# Side-chain replacements in an antibody Fv against a Rap1a domain protein

The target was a Rap1a immunity protein domain-containing protein from a Sphingomonadales bacterium. Its site was largely helical, combining hydrophobic side chains with glycine-containing stretches and adjoining loops. All structures and binding effects described here were computed rather than measured.

Target sequence: MPVIRRLGWAAGLVLLAVALPAQAMPVSEFLKRWERLGTLGQMAGLDPDGAALTSELRGIVEGFRIDVDAGAKASKPIACPPPKGEAQLASGPLIAYLGGLSPTEQEAELKPALYAYLIKLYPCPAA

Starting Fv: VH: QVQLVQSGAEVKKPGSSVKVSCKSSGGKSDDQKRSWVRQAPGQGLDWMGGIFKILLFTAYAQKFQGRVTISADIFSNTAYMELNSLTSEDTAVYFCARLDPIDGQFVMAVWGQGTTVTVSS VL: QSALTQPPAVSGTPGQRVTISCSGSDSKDRIKHVNWYQQFPGTAPKLLIYSNTKRSSVVPDRFSGSKSGTSASLAISGLQSEDEAEYYCAAVDRSGKHFVFGGGTQLTVL

Modelled complex:
């Protein structure tokens, strides 16, 4: 039996098992699920799509805040949102922005599209 | 252990607007759904609307449609309710509530202390 | 068009059992999951009963809920002076999108 160095093989196996991430969600798929959840009324949060979209958005928003902080430390901020607890969003403008993208843009990944929206919403002052 | 803390009392003139905040003091990130309920003096409870915070779904009672906006801060555990075009009939205590998923429904399990809004000329 | 009808007032003496009704106003208004809230003057409502019959934590077992068809009831046995409060039923409307409250019932303990 090839005793592949268990350290390298175990690391490789762990990476393969862990590094098979969920496919990046296209804007079109997000909008489709979001619209369907809206028809469920008060039960939307109990539907599996509710959990999936919540997880996707939370991950993107958390990543956005990390990237903003990193940019600020490097004196090259990607956006200038208000302090935590002072930024407010409503669904209408966000959904309108995503829905207004072209069909080609809607087949692209949600994360970059949401970043573009947040950067546009929270521009940094010119130097 | 989780409490909802609302912004303080407000006195407003007719025709203006009011915005009430509702923040979870427990800091739990799994707080997903808030509702707003008002109670005029001597009257019953009147559901105004609610929001799924991260998903930003809103629903409004027909009575308030067009005048109320419920929003959330996607970076924190804070929700807001803004009511426009105030009249003296909007004088009330405004409560927020956290909704918990139980038995295939959401219930208003945790309530804020209430925010008194007085509308007078 | 109150979707949920409650009597405006009920009363009882200590030790008695009282009931508070909650009924739909339209034959098509089916109430599936009725919740009950207790409210003392100057305070926020408190969840007593959820899912028609289940007590919220720390609620004494002398509080009970029931449901039959378009009607629900809150029963309080062994009535105590501290039970004097306003009681509200609540449910989700037929659309599934809106919460509605009953008009409230003032309980007086004589």
């Amino acid at each position: 039996m090839p005793v592949i160095r268990r350290l390298g093989w175990a690391a490789g196996l762990v990476l393969l098992a862990v590094a098979l991430p969920a496919q990046a969600m296209p804007v079109s798929e997000f909008l489709k699920r979001w619209e369907r959840l809206g028809t469920l009324g008060q039960m939307a949060g109990l539907d599996p799509d509710g959990a999936a979209l919540t997880s996707e958005l939370r991950g993107i928003v958390e990543g956005f805040r990390i990237d903003v902080d990193a940019g600020a430390k490097a004196s090259k901020p990607i956006a200038c949102p208000p302090p935590k607890g002072e930024a407010q969003l409503a669904s209408g403008p966000l959904i309108a922005y995503l829905g207004g993208l072209s069909p080609t843009e809607q087949e692209a990944e949600l994360k970059p599209a949401l970043y573009a929206y947040l950067i546009k919403l929270y521009p940094c002052p010119a130097a | 252990q989780v409490q909802l803390v609302q912004s303080g009392a407000e006195v407003k003139k007719p025709g203006s607007s009011v915005k009430v905040s509702c923040k979870s003091s427990g800091g739990k990130s799994d707080d997903q759904k808030r509702s707003w309920v008002r109670q005029a003096p001597g009257q019953g409870l009147d559901w105004m609307g609610g929001i799924f915070k991260i998903l930003l779904f809103t629903a409004y009672a027909q009575k308030f449609q067009g005048r109320v906006t419920i929003s959330a801060d996607i970076f924190s555990n804070t929700a807001y309710m803004e009511l426009n075009s105030l009249t003296s009939e909007d004088t009330a205590v405004y409560f927020c509530a956290r909704l918990d998923p139980i038995d295939g429904q959401f219930v208003m399990a945790v309530w804020g202390q209430g925010t008194t809004v007085t509308v007078s000329s | 068009q109150s979707a949920l009808t409650q009597p405006p007032a009920v009363s009882g003496t200590p030790g008695q059992r009282v009931t508070i009704s909650c009924s739909g106003s339209d034959s098509k208004d089916r109430i599936k999951h009725v919740n009950w809230y207790q409210q003392f003057p100057g305070t926020a409502p408190k969840l007593l009963i959820y899912s028609n019959t289940k007590r919220s934590s720390v609620v004494p077992d002398r509080f009970s809920g029931s449901k039959s068809g378009t009607s629900a009831s809150l029963a309080i046995s062994g009535l105590q002076s501290e039970d004097e409060a306003e009681y509200y039923c609540a449910a989700v409307d037929r659309s599934g999108k809106h919460f509605v409250f009953g008009g409230g019932t003032q309980l007086t303990v004589l």

Numbering is sequential along each chain. Binder residues are marked VH or VL. Each candidate was made from, and compared with, the reference: the best design so far, initially the starting Fv.

## Candidate 1

VH L56H, VH F106P and VL K97T produced a large predicted gain. The pose shifted. In CDR-H2, VH H56 lay against target S91 and G92, giving up leucine's contacts with target L89 and A90. The CDR-H3 proline moved from target G45 and L46 to M43, while VL T97 reached target L40 but lost a backbone hydrogen bond to Q42. No replacement could be credited alone, and all three entered the reference.

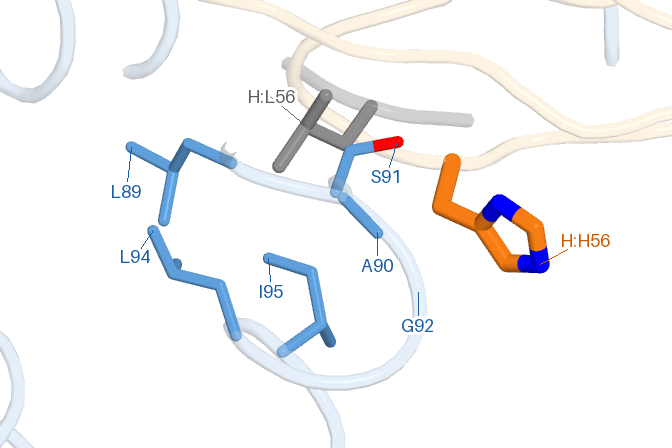
VH L56H near target L89, A90, S91 and G92, with the old side chain gray, the new one orange and target residues blue. Here and below, any dashes link polar atoms that lie close in one sampled model; a bond that most other predictions lack is treated as absent in the text.

## Candidate 2

A large predicted loss followed VH K53I and P106I. VH residue 53 kept its backbone hydrogen bond to target S91. VH I106 touched target G45 and L46 instead of M43, and the shifted pose lacked two VH contacts with target Q42. Proline's rigidity may have favored the earlier arrangement.

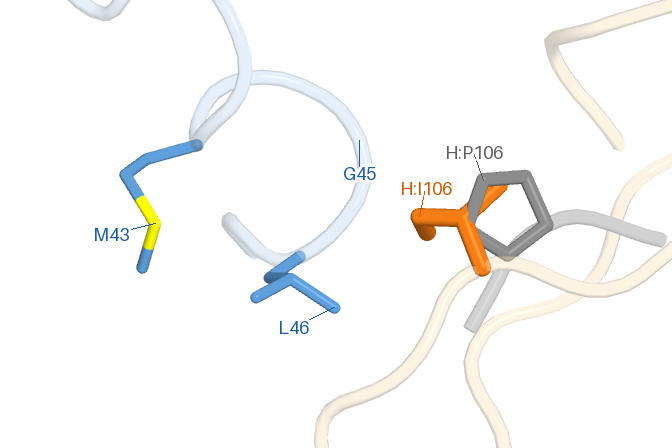
VH P106I beside target M43, G45 and L46.

## Candidate 3

VH G50N, G104F and P106Y also gave a large predicted loss. VH F104 rested on target L46 and VH Y106 hydrogen-bonded to the target G45 backbone, while VH N50 found no stable partner. The pose moved and contacts with target Q42 disappeared, suggesting that the added bulk was hard to accommodate.

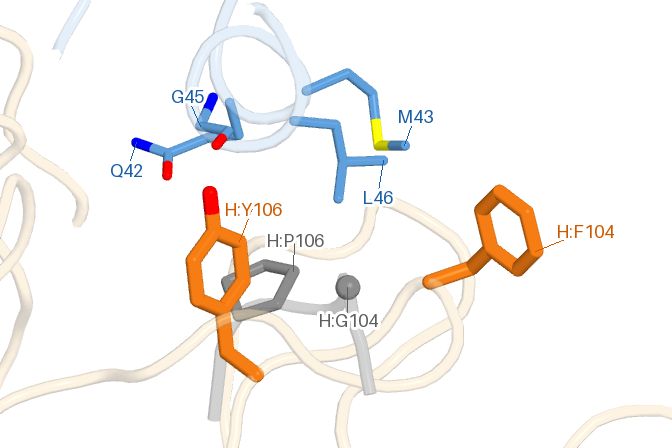
VH P106Y and G104F with target Q42, M43, G45 and L46.

## Candidate 4

With VH K33Q and VL V92N came a predicted gain. In CDR-H1, lysine had leaned on target Q42, whereas glutamine only brushed Q42, M43, G45 and L46. Neither residue at VL 92 held a lasting contact. VH S29 newly reached target R58, but the contacts offered no clear explanation. Both replacements joined the reference.

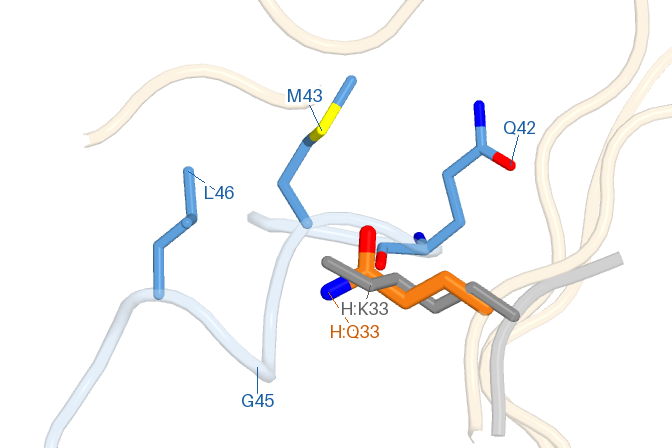
VH K33Q near target Q42, M43, G45 and L46.

## Candidate 5

Combining VH F52I, H56L and P106I led to a large predicted loss. VH I52 retained only target A44, where phenylalanine had also covered Q42 and G45. VH L56 recovered its original contacts with target L89 through S91, and VH I106 added target L46. These apparently failed to compensate for losing the aromatic ring, histidine or proline.

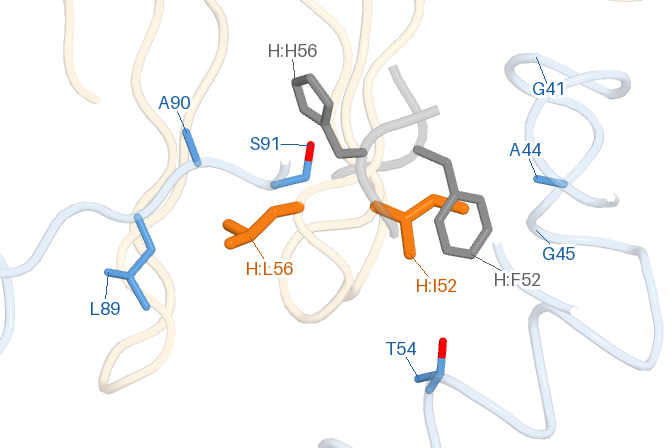
VH H56L and F52I with target A44, G45, L89, A90 and S91.

## Candidate 6

For VH L55I and F57L, the predicted loss was large. VH I55 stayed with target W34 and L53 but no longer reached F30. VH L57 kept target W34, L37 and G38 while releasing G41 and A44. Reduced coverage of this hydrophobic patch was a possible cause, though the two effects were not separated.

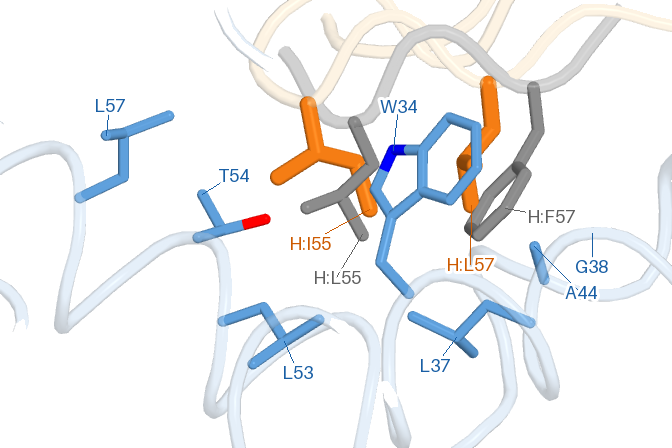
VH L55I and F57L among target W34, L37, G38, A44 and L53.

## Candidate 7

VH G50T, VH P101V and VL G96M resulted in a large predicted loss. VH V101 gained contact with target M43 and L46, and VL M96 met M43 and formed a backbone hydrogen bond with Q42. VH T50 lost glycine's marginal contact with target Q42. The richer local contacts did not explain the result; replacing glycines and proline may have disturbed the loops.

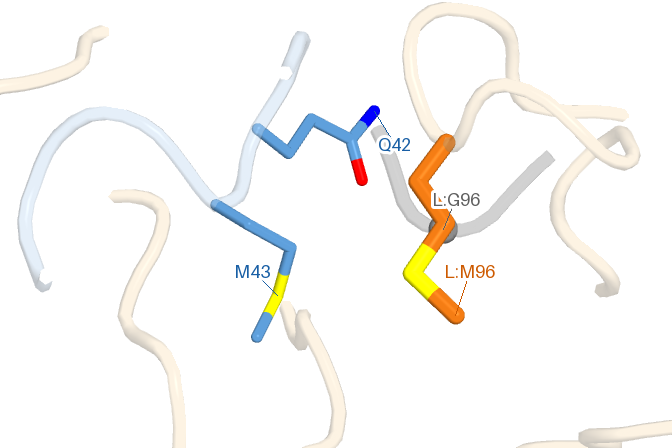
VL G96M beside target Q42 and M43.

## Candidate 8

A predicted loss accompanied VH S29T and F52W. Threonine merely grazed target R58, against which serine had rested. Tryptophan kept target A44 and G45, left Q42, reached G50 and hydrogen-bonded to T54. VL contacts with target L40 and M43 vanished, so the larger ring may have displaced neighboring loops.

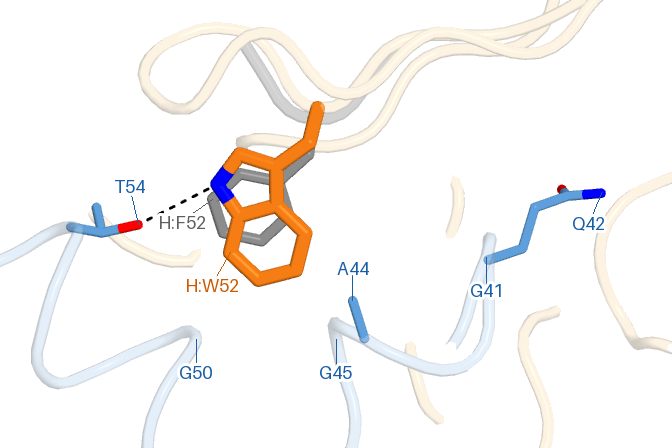
VH F52W with target Q42, A44, G45, G50 and T54.

## Candidate 9

VH L55F, VH G104S and VL F99L registered a predicted loss. VH F55 extended to target L57 but lost the backbone hydrogen bond to W34, and two neighboring residues lost contacts with target S91. The other replacements preserved their contacts, with target L46 and M43 respectively. The ring may have been too bulky for this part of CDR-H2.

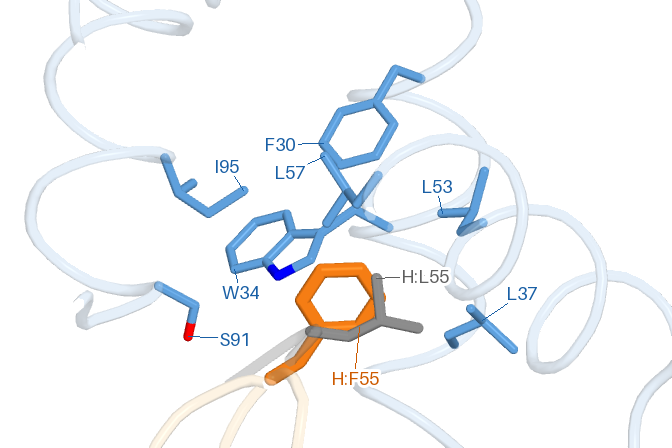
VH L55F among target F30, W34, L53, L57 and S91.

## Candidate 10

VH I51L, I54S and H56T brought a large predicted loss, and the complex could not be modelled reliably. In the reference, VH I54 had lain along target T54, L57 and R58, VH H56 had met target S91 and G92, and VH I51 was peripheral. A small polar serine plausibly removed important hydrophobic contact.

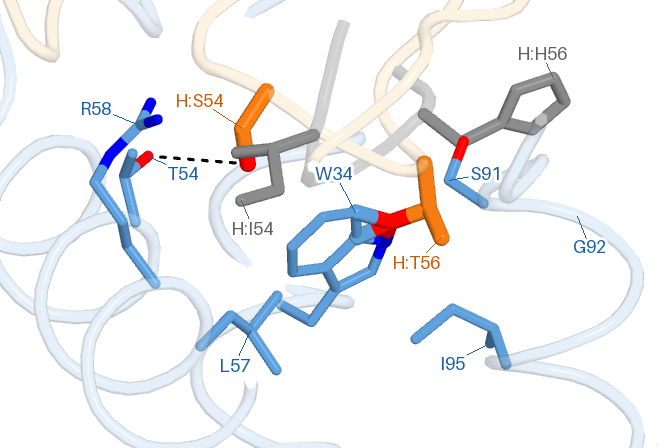
VH H56T and I54S with target T54, L57, R58, S91 and G92.

## Candidate 11

The pair VH R34P and I51V showed a large predicted loss. Both positions only skimmed target Q42, before and after, yet other VH residues lost contact with target T54 and R58. The effect was probably indirect: proline restricts the backbone and lacks an amide hydrogen, which could have altered support for the loops.

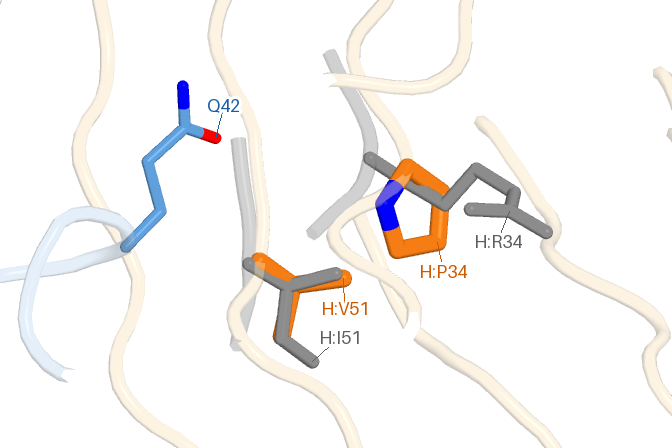
VH I51V and R34P near target Q42.

## Candidate 12

VH F57L, VH G104K and VL T97K yielded a predicted gain. VH L57 kept only target W34 and L37, and VH K104 lightly touched target M43 and L46. The restored VL K97 exchanged target L40 for G41 and regained its backbone hydrogen bond to Q42. VH Q33 also bonded to the target Q42 and G45 backbones. These polar contacts may have helped, and VH F57L, shared with candidate 6, was evidently tolerable in this combination. All three replacements passed into the reference.

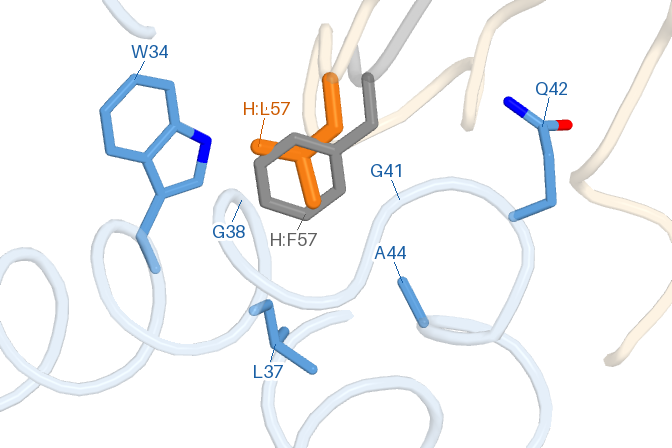
VH F57L with target W34, L37, G38, G41 and A44.

## Candidate 13

After VH F52P and L57F, there was a large predicted loss and no dependable binding pose. VH F52 had covered target A44, G45 and G50, while VH L57 had met target W34 and L37. Since earlier references carried VH F57, the proline was the likelier cause, removing a flat ring and constraining CDR-H2.

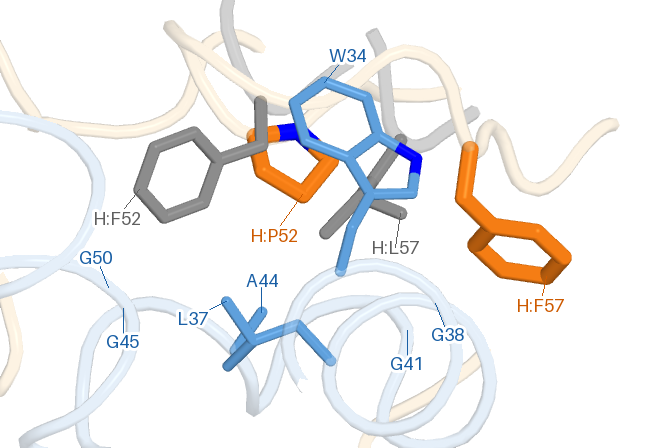
VH L57F and F52P with target W34, L37, A44, G45 and G50.

## Candidate 14

VH L57E and VL F99L incurred a large predicted loss. Glutamate abandoned target W34 and L37 and scarcely reached G38, while VL L99 lost phenylalanine's contact with target Q42. The pose shifted, breaking the VH Q33 hydrogen bonds. A carboxylate was probably ill suited to the hydrophobic patch.

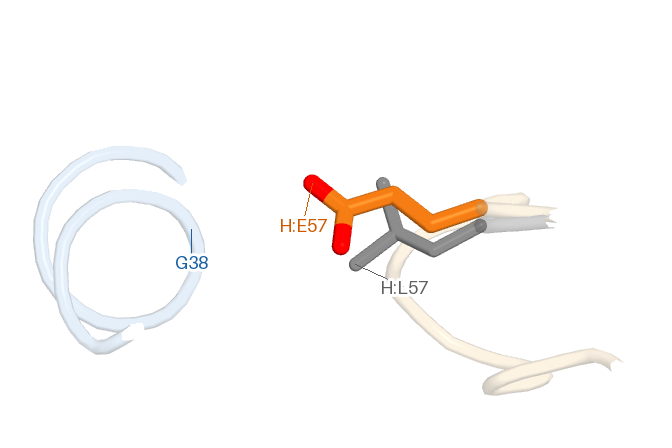
VH L57E near target G38, with the old binder laid onto the new pose.

## Final design and site preferences

Candidate 12 was the best design overall, with a large predicted gain over the start and a confidently modelled interface. It carried VH K33Q, L56H, F57L, G104K and F106P, together with VL V92N.

Final Fv: VH: QVQLVQSGAEVKKPGSSVKVSCKSSGGKSDDQQRSWVRQAPGQGLDWMGGIFKILHLTAYAQKFQGRVTISADIFSNTAYMELNSLTSEDTAVYFCARLDPIDKQPVMAVWGQGTTVTVSS VL: QSALTQPPAVSGTPGQRVTISCSGSDSKDRIKHVNWYQQFPGTAPKLLIYSNTKRSSVVPDRFSGSKSGTSASLAISGLQSEDEAEYYCAANDRSGKHFVFGGGTQLTVL

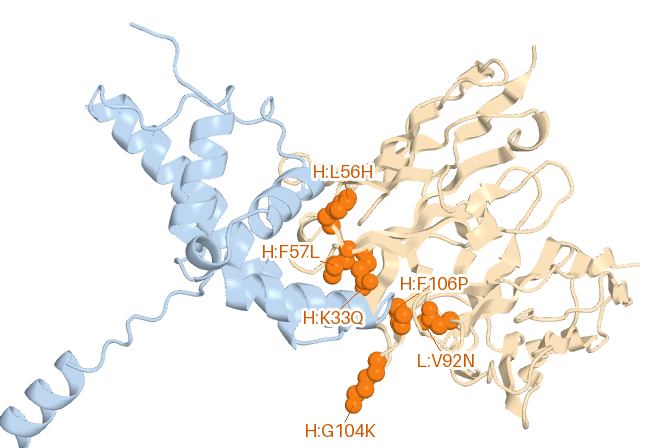
The final complex, with the target pale blue, the binder pale orange and side chains that differ from the start as orange spheres.

The predictions favored an interface centered on CDR-H2, although every candidate combined replacements, so individual preferences remain inferences. VH 52 suited phenylalanine, lying over the small target residues A44, G45 and G50. VH I54, L55 and either leucine or phenylalanine at 57 supplied hydrophobic contact with target F30, W34, L37, L53 and L57. Histidine was favored at VH 56, beside target S91 and G92.

Around target Q42 through L46, the favored arrangement combined compact prolines at VH 101 and 106, the aromatic VL F99, and hydrogen bonds from VH Q33 and the backbones of VL G96 and K97. Framework residues VH 72 through 75, never varied, held the target stretch from A87 to S91.

The predictions argued against polar or charged substitutes at VH 54 and 57, larger rings at VH 52 and 55, proline at VH 34 or 52, and replacing VH G50 or P106. Extra local contacts were no guarantee of a predicted gain, and often coincided with the loss of others nearby.